Nanobody substitutions against a Balneolaceae RES domain protein

The target is a RES domain-containing protein from Balneolaceae, and the sequence used may be one domain of it.

Target sequence: MEVFRITKSSYSRDLNGEGARRHGGRWNAVGTPMLYTSEHESLAALEVLAHISLASAPDDLALVAIHIPNPGKPRIIRPEQLPDHWRSYPASDELAEMGTQWIQSQDSLLLKVPSVLIPSEWNILINPGHPDFDTIDIREVRPFQFDDRLRN

Starting nanobody (VHH): QVQLQESGGGLVQAGSSLRLACAATGSTVSPSNMGWYRQAPGKQRGMVAIILGDLFINYADSVKGRFTISRDNAKNTVYLQMNSLKPEDTATYYCHAAIDELEGDYWETEHYWGQGTQVTVSS

Here is the predicted structure of the unmutated complex.
């Protein structure tokens, strides 16, 4: 199984979920490490576009392909299991509590969650504290840049 | 330090239109996200409409087809065109802005709120 994330090139080898632990995220409380990835490269790119104007996109981005040899049975949260406001911005604390409880449970290596941007597609959350975490590896790191035709 | 200034609220009859505006000042970096929230007496603050980056727009179900959010990035200003207003739209409307920065491999977000502008819709 392969999953994807986009980072600054200098952080492309970091899989420890430390940024999420320090700052919190949609699916984790501050203090809880979590590795955020997307099922598709295109979805990873769209997630960046929700944070930036293309005119001001960073020029030091990298795409990271992560190989998961033993994904096990992922935990899945489907849209119908979520509160009605789950796509809100700023993110609801309820989602961060759900993801934090999943981390603490050690239930699975992976959690599949719907993308706020494309709810029929999946973001893949990885528990850095799970016993099988050390089996994942970086398959590829390459420079990433948005196509110039997207820049107006 | 970002400051948000709302304008355009008021008292109107049902079926009327209003246009809210919110300008963000005090930062050299344009907000990543801007939007509108509202709070009626005795209720929780809820999302009305948001723009994420340049491209992604979400509306609350209760306002779809009646309200339109837009943004002028050159002015760091977000607008809410409110058509076919109902008494249920009566609330204090708050502007929200966020500045996102990629801290290596994670997005750090700072959130900013306006003071609010009152919209009252009489029947």
């Amino acid at each position: 199984m392969e999953v994807f994330r986009i980072t600054k090139s200098s952080y492309s080898r970091d899989l420890n979920g430390e940024g999420a632990r320090r700052h919190g995220g949609r699916w984790n409380a501050v203090g809880t490490p979590m590795l955020y990835t997307s099922e598709h490269e295109s979805l990873a790119a769209l997630e960046v576009l929700a944070h930036i104007s293309l005119a001001s996109a960073p020029d030091d981005l990298a795409l990271v392909a992560i190989h998961i040899p033993n994904p096990g049975k992922p935990r899945i949260i489907r849209p119908e299991q979520l509160p009605d406001h789950w796509r809100s911005y700023p993110a609801s604390d309820e989602l961060a509590e759900m993801g934090t409880q999943w981390i603490q449970s050690q239930d699975s290596l992976l959690l599949k969650v719907p993308s706020v941007l494309i709810p029929s597609e999946w973001n893949i959350l990885i528990n850095p504290g799970h016993p099988d975490f050390d089996t994942i590896d970086i398959r590829e790191v390459r420079p990433f840049q948005f196509d110039d035709r997207l820049r107006n | 330090q970002v400051q948000l200034q709302e304008s355009g609220g008021g008292l109107v009859q049902a079926g009327s239109s209003l246009r809210l505006a919110c300008a963000a000042t005090g930062s050299t970096v344009s907000p990543s996200n801007m939007g509108w929230y509202r709070q009626a007496p005795g209720k929780q603050r809820g999302m009305v409409a948001i723009i994420l980056g340049d491209l992604f727009i979400n509306y609350a179900d209760s306002v779809k087809g009646r309200f339109t959010i837009s943004r002028d990035n050159a002015k760091n200003t977000v607008y809410l065109q409110m058509n076919s207003l109902k008494p249920e739209d009566t609330a204090t409307y708050y502007c929200h802005a966020a500045i996102d920065e990629l801290e290596g491999d994670y997005w750090e977000t700072e959130h900013y709120w306006g003071q609010g502008t009152q919209v009252t819709v009489s029947s």

Numbering is sequential along each chain, with no antibody scheme applied. The target site spans a helix and loop from Leu46 to Leu54, a loop from Arg87 to Pro90, and an N-terminal patch that includes Arg5, Lys8 and His23. The binder's CDR1 and CDR2 meet the helix, CDR3 reaches all three regions, and residues from the CDRs and framework gather around target Tyr89 and Pro90. All structures and binding effects here, however plausible, are computed predictions rather than measurements.

1. Gly53→Met, in CDR2, ranks far worse than the starting design. The glycine makes a backbone-to-backbone hydrogen bond with target Ala50, holding the loop close to the helix. The mutant cannot be placed reliably on the target, so its contacts are unknown, but a long side chain may not fit such a close approach.

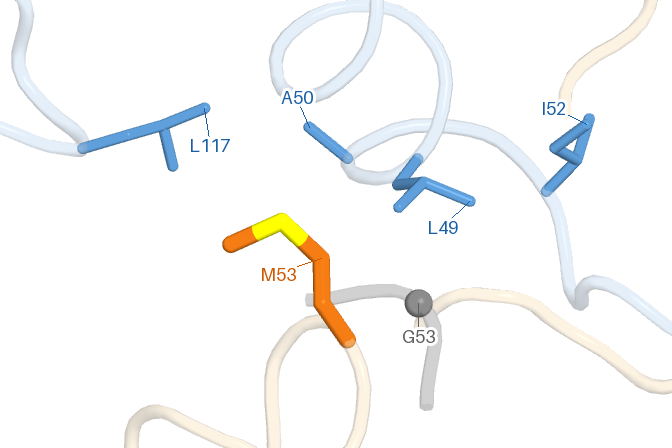
Binder Gly53→Met near target Leu49, Ala50 and Ile52, with the old residue in gray, the new side chain in orange and target residues in blue. Throughout, dashed lines are the polar contacts of just the one model drawn; the text follows the consensus of the predictions, so the two can differ.

2. Asp105→Phe, in CDR3, is predicted to impair binding severely. The aspartate forms a salt bridge and a backbone hydrogen bond with target Arg5, and lies against target Thr7 and Tyr11. No dependable complex emerges for the mutant. A phenyl ring cannot pair charges with arginine, which is a likely cost.

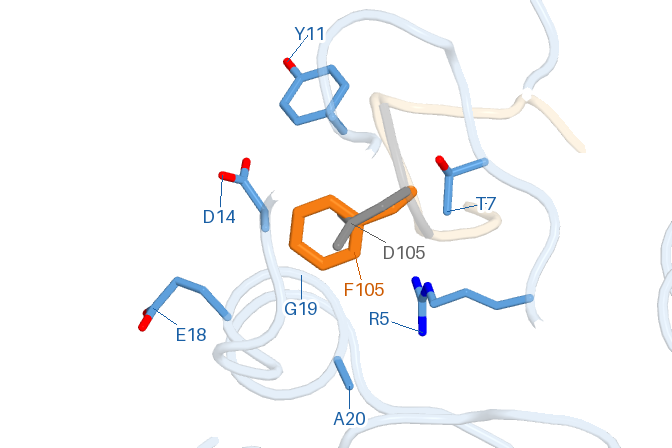
Binder Asp105→Phe, with target residues including Arg5, Thr7 and Tyr11.

3. With Ser32→Gln, in CDR1, computed binding goes down. Serine hydrogen-bonds to the backbone of target His51, whereas glutamine rests against target His51 and Ile52 without that bond. Binder Leu55 and Tyr106 pick up contacts, but binder Leu52 and Gly53 lose theirs with target Ala50. The longer side chain may push CDR2 out of position.

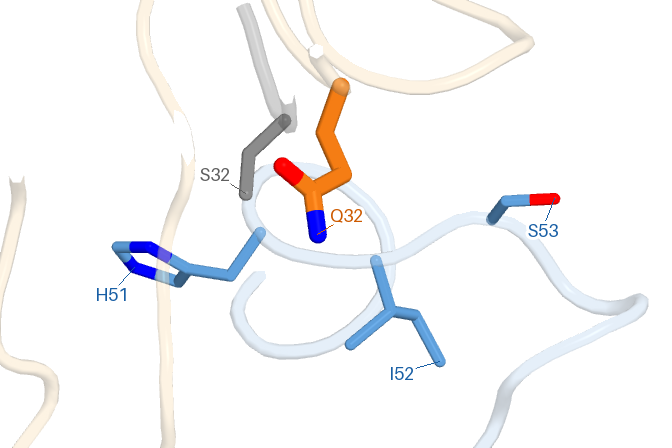
Binder Ser32→Gln beside target His51, Ile52 and Ser53.

4. Leu55→Lys, in CDR2, is expected to reduce affinity. Leucine only grazes target Leu49, and lysine is similarly marginal near target Leu54 and Leu150. Binder Ser32 loses its hydrogen bond to the target His51 backbone, so the cost of the added charge may be indirect.

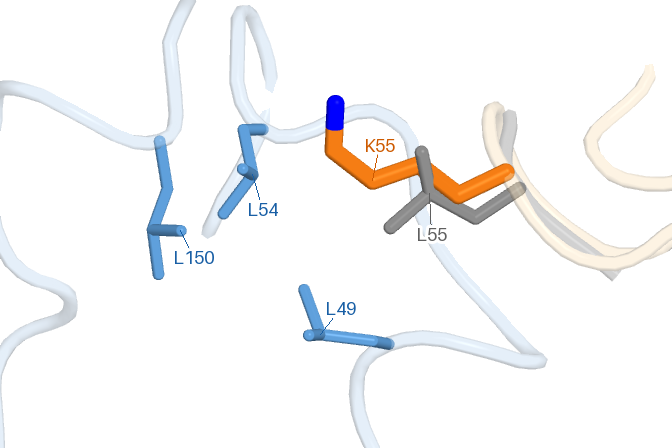
Binder Leu55→Lys with target Leu49, Leu54 and Leu150.

5. The CDR3 mutant Thr109→Phe ranks far worse. Threonine sits at the fringe of target Tyr89, and the mutant gives no trustworthy bound arrangement. With so little contact to lose, crowding by the large ring is a plausible cause.

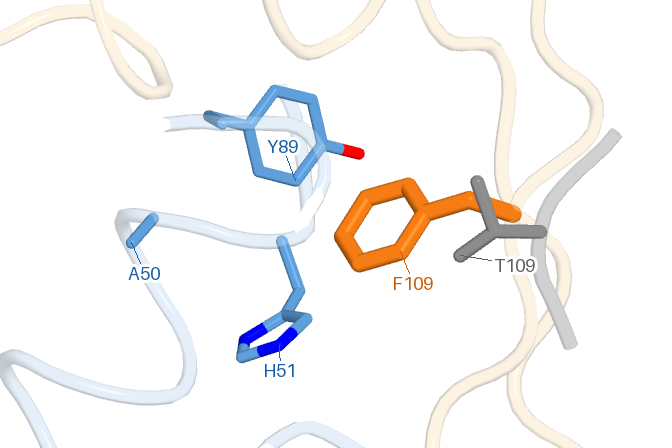
Binder Thr109→Phe near target Ala50, His51 and Tyr89.

6. After Trp107→Tyr, in CDR3, the modelled interaction gets weaker. Tryptophan covers target Val48, His51 and Ile52, while tyrosine keeps only His51. Binder Asp105 also loses its backbone hydrogen bond to target Arg5. The smaller ring seems unable to span the two aliphatic side chains that the indole reaches.

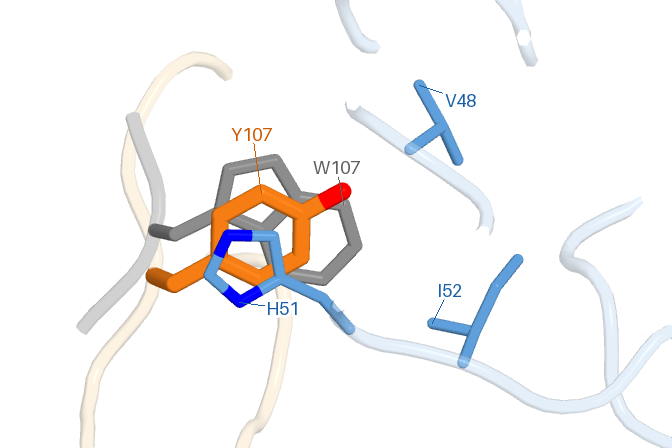
Binder Trp107→Tyr with target Val48, His51 and Ile52.

7. Leu52→Val, in CDR2, sends computed binding sharply down, and the starting design remains the running best. Leucine bridges target Ala50 and Tyr89, joining two parts of the site. The mutant's placement is uncertain, but valine is one carbon shorter and may not reach both.

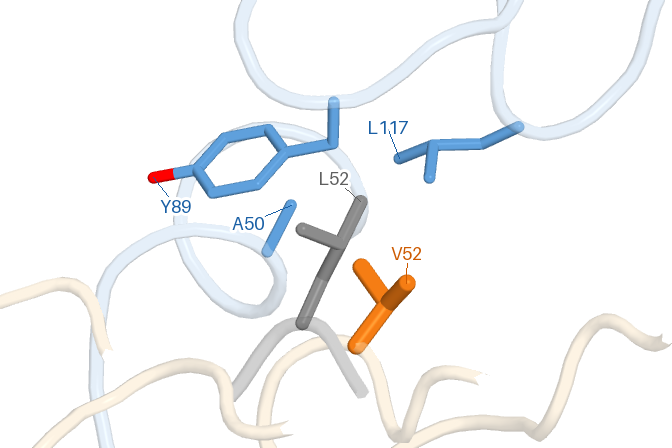
Binder Leu52→Val among target Ala50, Tyr89 and Leu117.

8. Thr109→Ile, in CDR3, is predicted to improve binding and is carried forward in the running best. Threonine skims target Tyr89, and isoleucine only skims target His51 and Tyr89, while binder Gly53 loses its hydrogen bond to target Ala50. These contacts do not explain the gain. Isoleucine keeps threonine's branched shape and adds nonpolar surface, perhaps suiting a space too tight for phenylalanine.

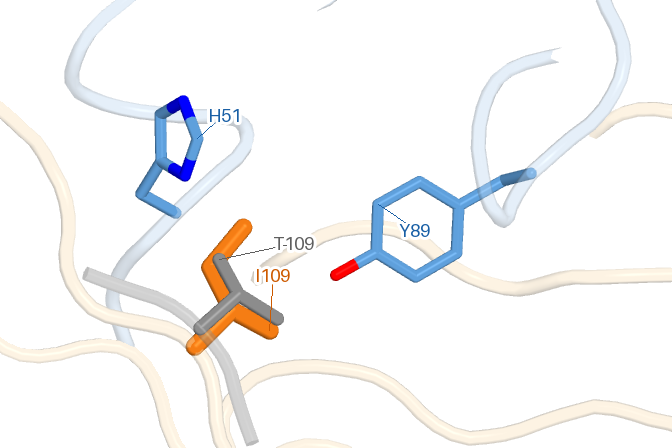
Binder Thr109→Ile near target His51 and Tyr89.

9. Trp107→Phe ranks far worse than the new running best. The indole lies across target Val48, His51 and Ile52, and no reliable binding mode is found with phenylalanine. Together with the tyrosine mutant, this suggests that aromatic character is not enough and that the breadth of the fused rings matters.

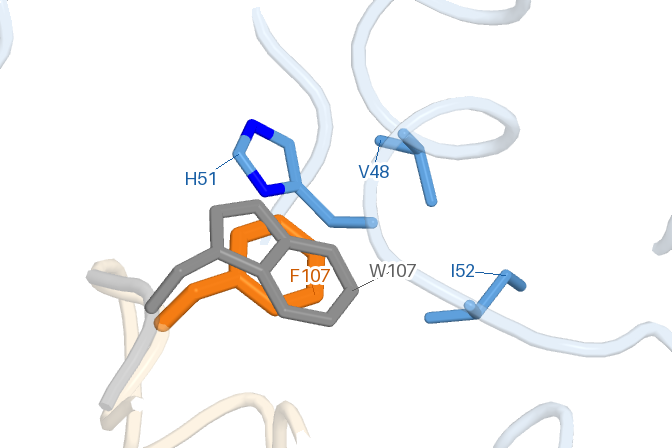
Binder Trp107→Phe beside target Val48, His51 and Ile52.

10. Gly53→Arg is expected to reduce affinity greatly. In the running best, glycine lightly brushes target Leu49, Ala50 and Ile52. Arginine hydrogen-bonds to the backbone of target His51 and Ile52 and leans on the latter. However, binder Ser32 and Asn33 lose their hydrogen bonds to target His51 and Tyr89, and binder Tyr37 leaves target Pro90. Accommodating arginine appears to disturb the wider interface.

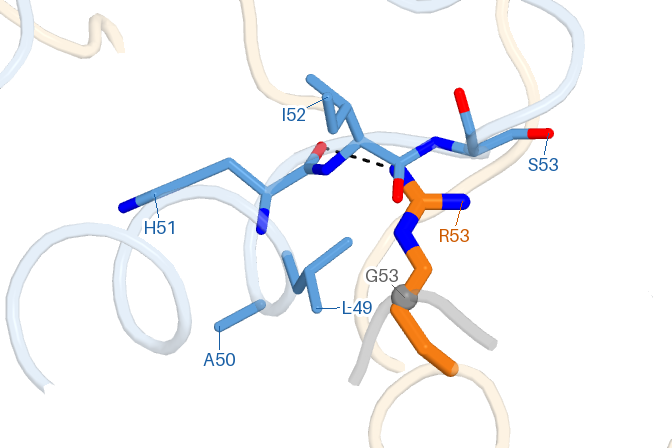
Binder Gly53→Arg along target Leu49 to Ser53.

11. With Asp105→Val, the modelled interaction gets much weaker. Aspartate pairs with target Arg5 and contacts target Thr7 and Tyr11, while the mutant's contacts cannot be assigned with confidence. A small and a large hydrophobic replacement both fare badly, which points to loss of the carboxylate more than to size.

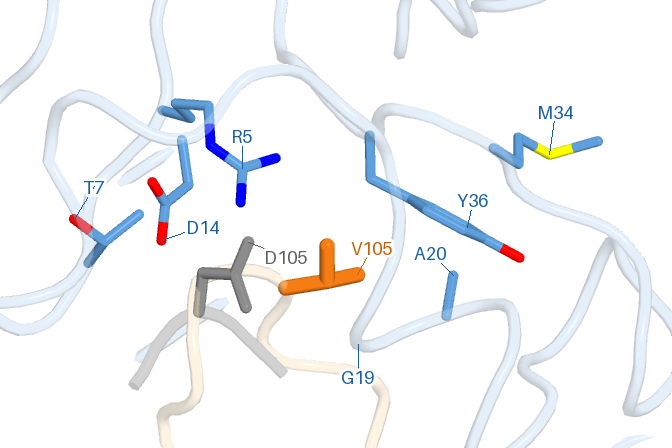
Binder Asp105→Val, with target residues including Arg5, Thr7 and Asp14.

12. His111→Leu, in CDR3, leaves computed binding about the same and is not kept. Histidine contacts target Tyr89 and Pro90, and leucine retains only Pro90. Several other binder residues surround that tyrosine, which may make this one contact dispensable.

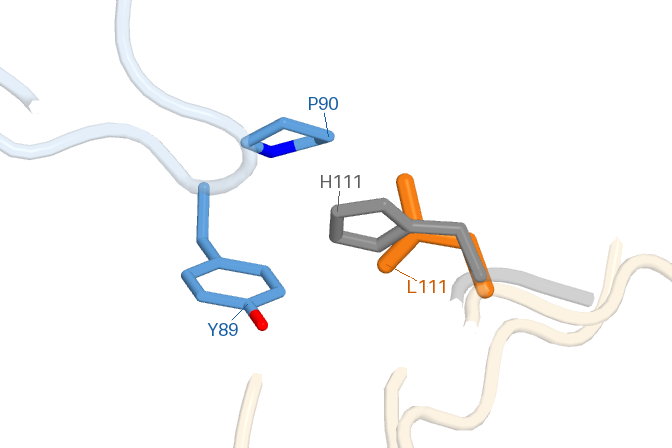
Binder His111→Leu with target Tyr89 and Pro90.

13. Computed binding goes up with Tyr106→Ala, in CDR3, and the substitution joins Ile109 in the running best. Tyrosine lies against target Gly19 and His23, whereas alanine touches only Gly19. Binder Glu103 now meets target His23, and binder Asp100 gains a hydrogen bond to target Tyr89. Removing the ring may let the rest of CDR3 settle more favorably.

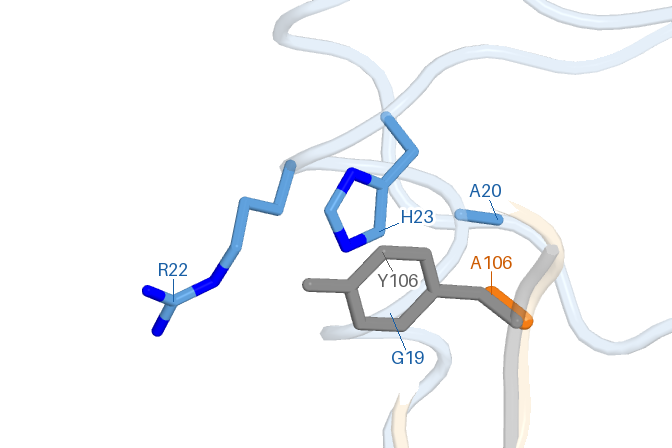
Binder Tyr106→Ala near target Gly19, Ala20, Arg22 and His23.

14. Gly53→Leu is predicted to impair binding heavily. Leucine turns glycine's faint contacts with target Ala50 and Ile52 into firmer ones. Yet binder Asp54 loses its packing against target Ser53 and its hydrogen bond to the target Leu54 backbone, and binder Phe56 parts from target Leu49. As with methionine and arginine, bulk here seems to cost more than it adds.

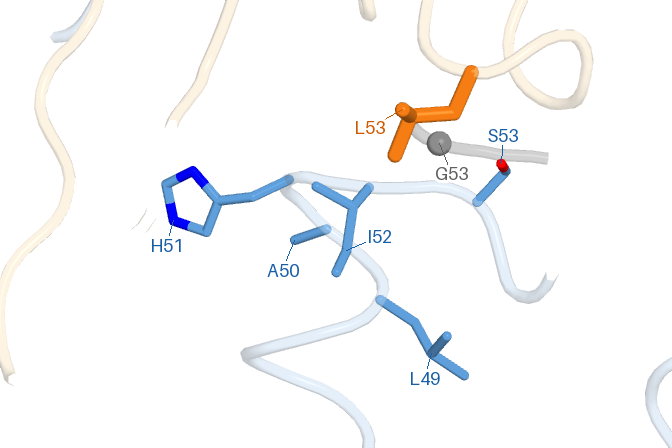
Binder Gly53→Leu along target Leu49 to Ser53.

15. Asn58→Ile, in CDR2, ranks better and is kept. Asparagine hardly reaches target Arg87, while isoleucine settles against it, plausibly using the nonpolar stretch of the arginine side chain. Binder Met47 gains contact with target Ser88, binder Ile109 closes on target Tyr89, and binder Gly53 recovers its hydrogen bond to target Ala50. The benefit may therefore be spread across the interface.

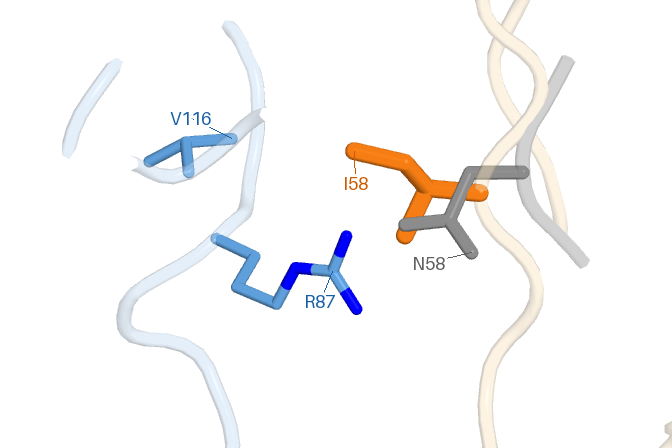
Binder Asn58→Ile with target Arg87 and Val116.

The best design overall carries Asn58→Ile, Tyr106→Ala and Thr109→Ile. It ranks far better than the start, and its interface is predicted with confidence.

Final sequence: QVQLQESGGGLVQAGSSLRLACAATGSTVSPSNMGWYRQAPGKQRGMVAIILGDLFIIYADSVKGRFTISRDNAKNTVYLQMNSLKPEDTATYYCHAAIDELEGDAWEIEHYWGQGTQVTVSS

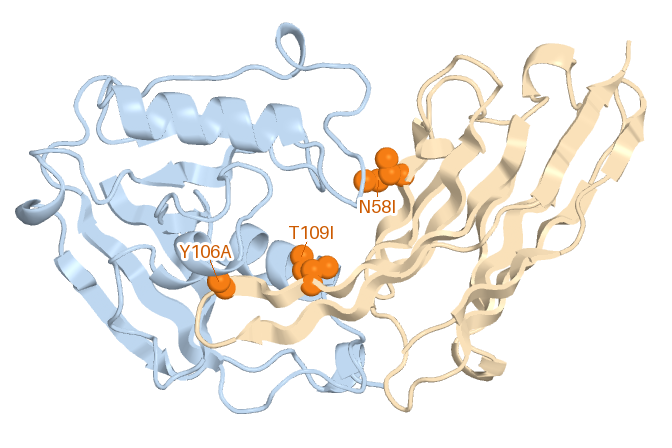
The whole final complex, with the target in pale blue, the binder in pale orange and the side chains from Asn58→Ile, Tyr106→Ala and Thr109→Ile as orange spheres.

Against this target, the predictions favor a close fit along the helix that carries Ala50 and His51. In the binder, that means glycine at 53, a small hydrogen-bonding serine at 32, leucine's reach at 52 and tryptophan's broad ring at 107. They also favor aspartate at binder position 105, opposite target Arg5. Binder Asp54 and Phe56 add contacts on and beside the helix, and binder Asn33, Tyr37, His96 and Trp113 surround target Tyr89 and Pro90, although no substitution tests these positions.

Where contact is initially light, at binder positions 58 and 109, the predictions favor the branched, nonpolar isoleucine. They prefer alanine to tyrosine at 106 and accept either histidine or leucine at 111. They argue against bulky side chains at 53, hydrophobic replacements at 105, single rings at 107, phenylalanine at 109, valine at 52, glutamine at 32 and lysine at 55.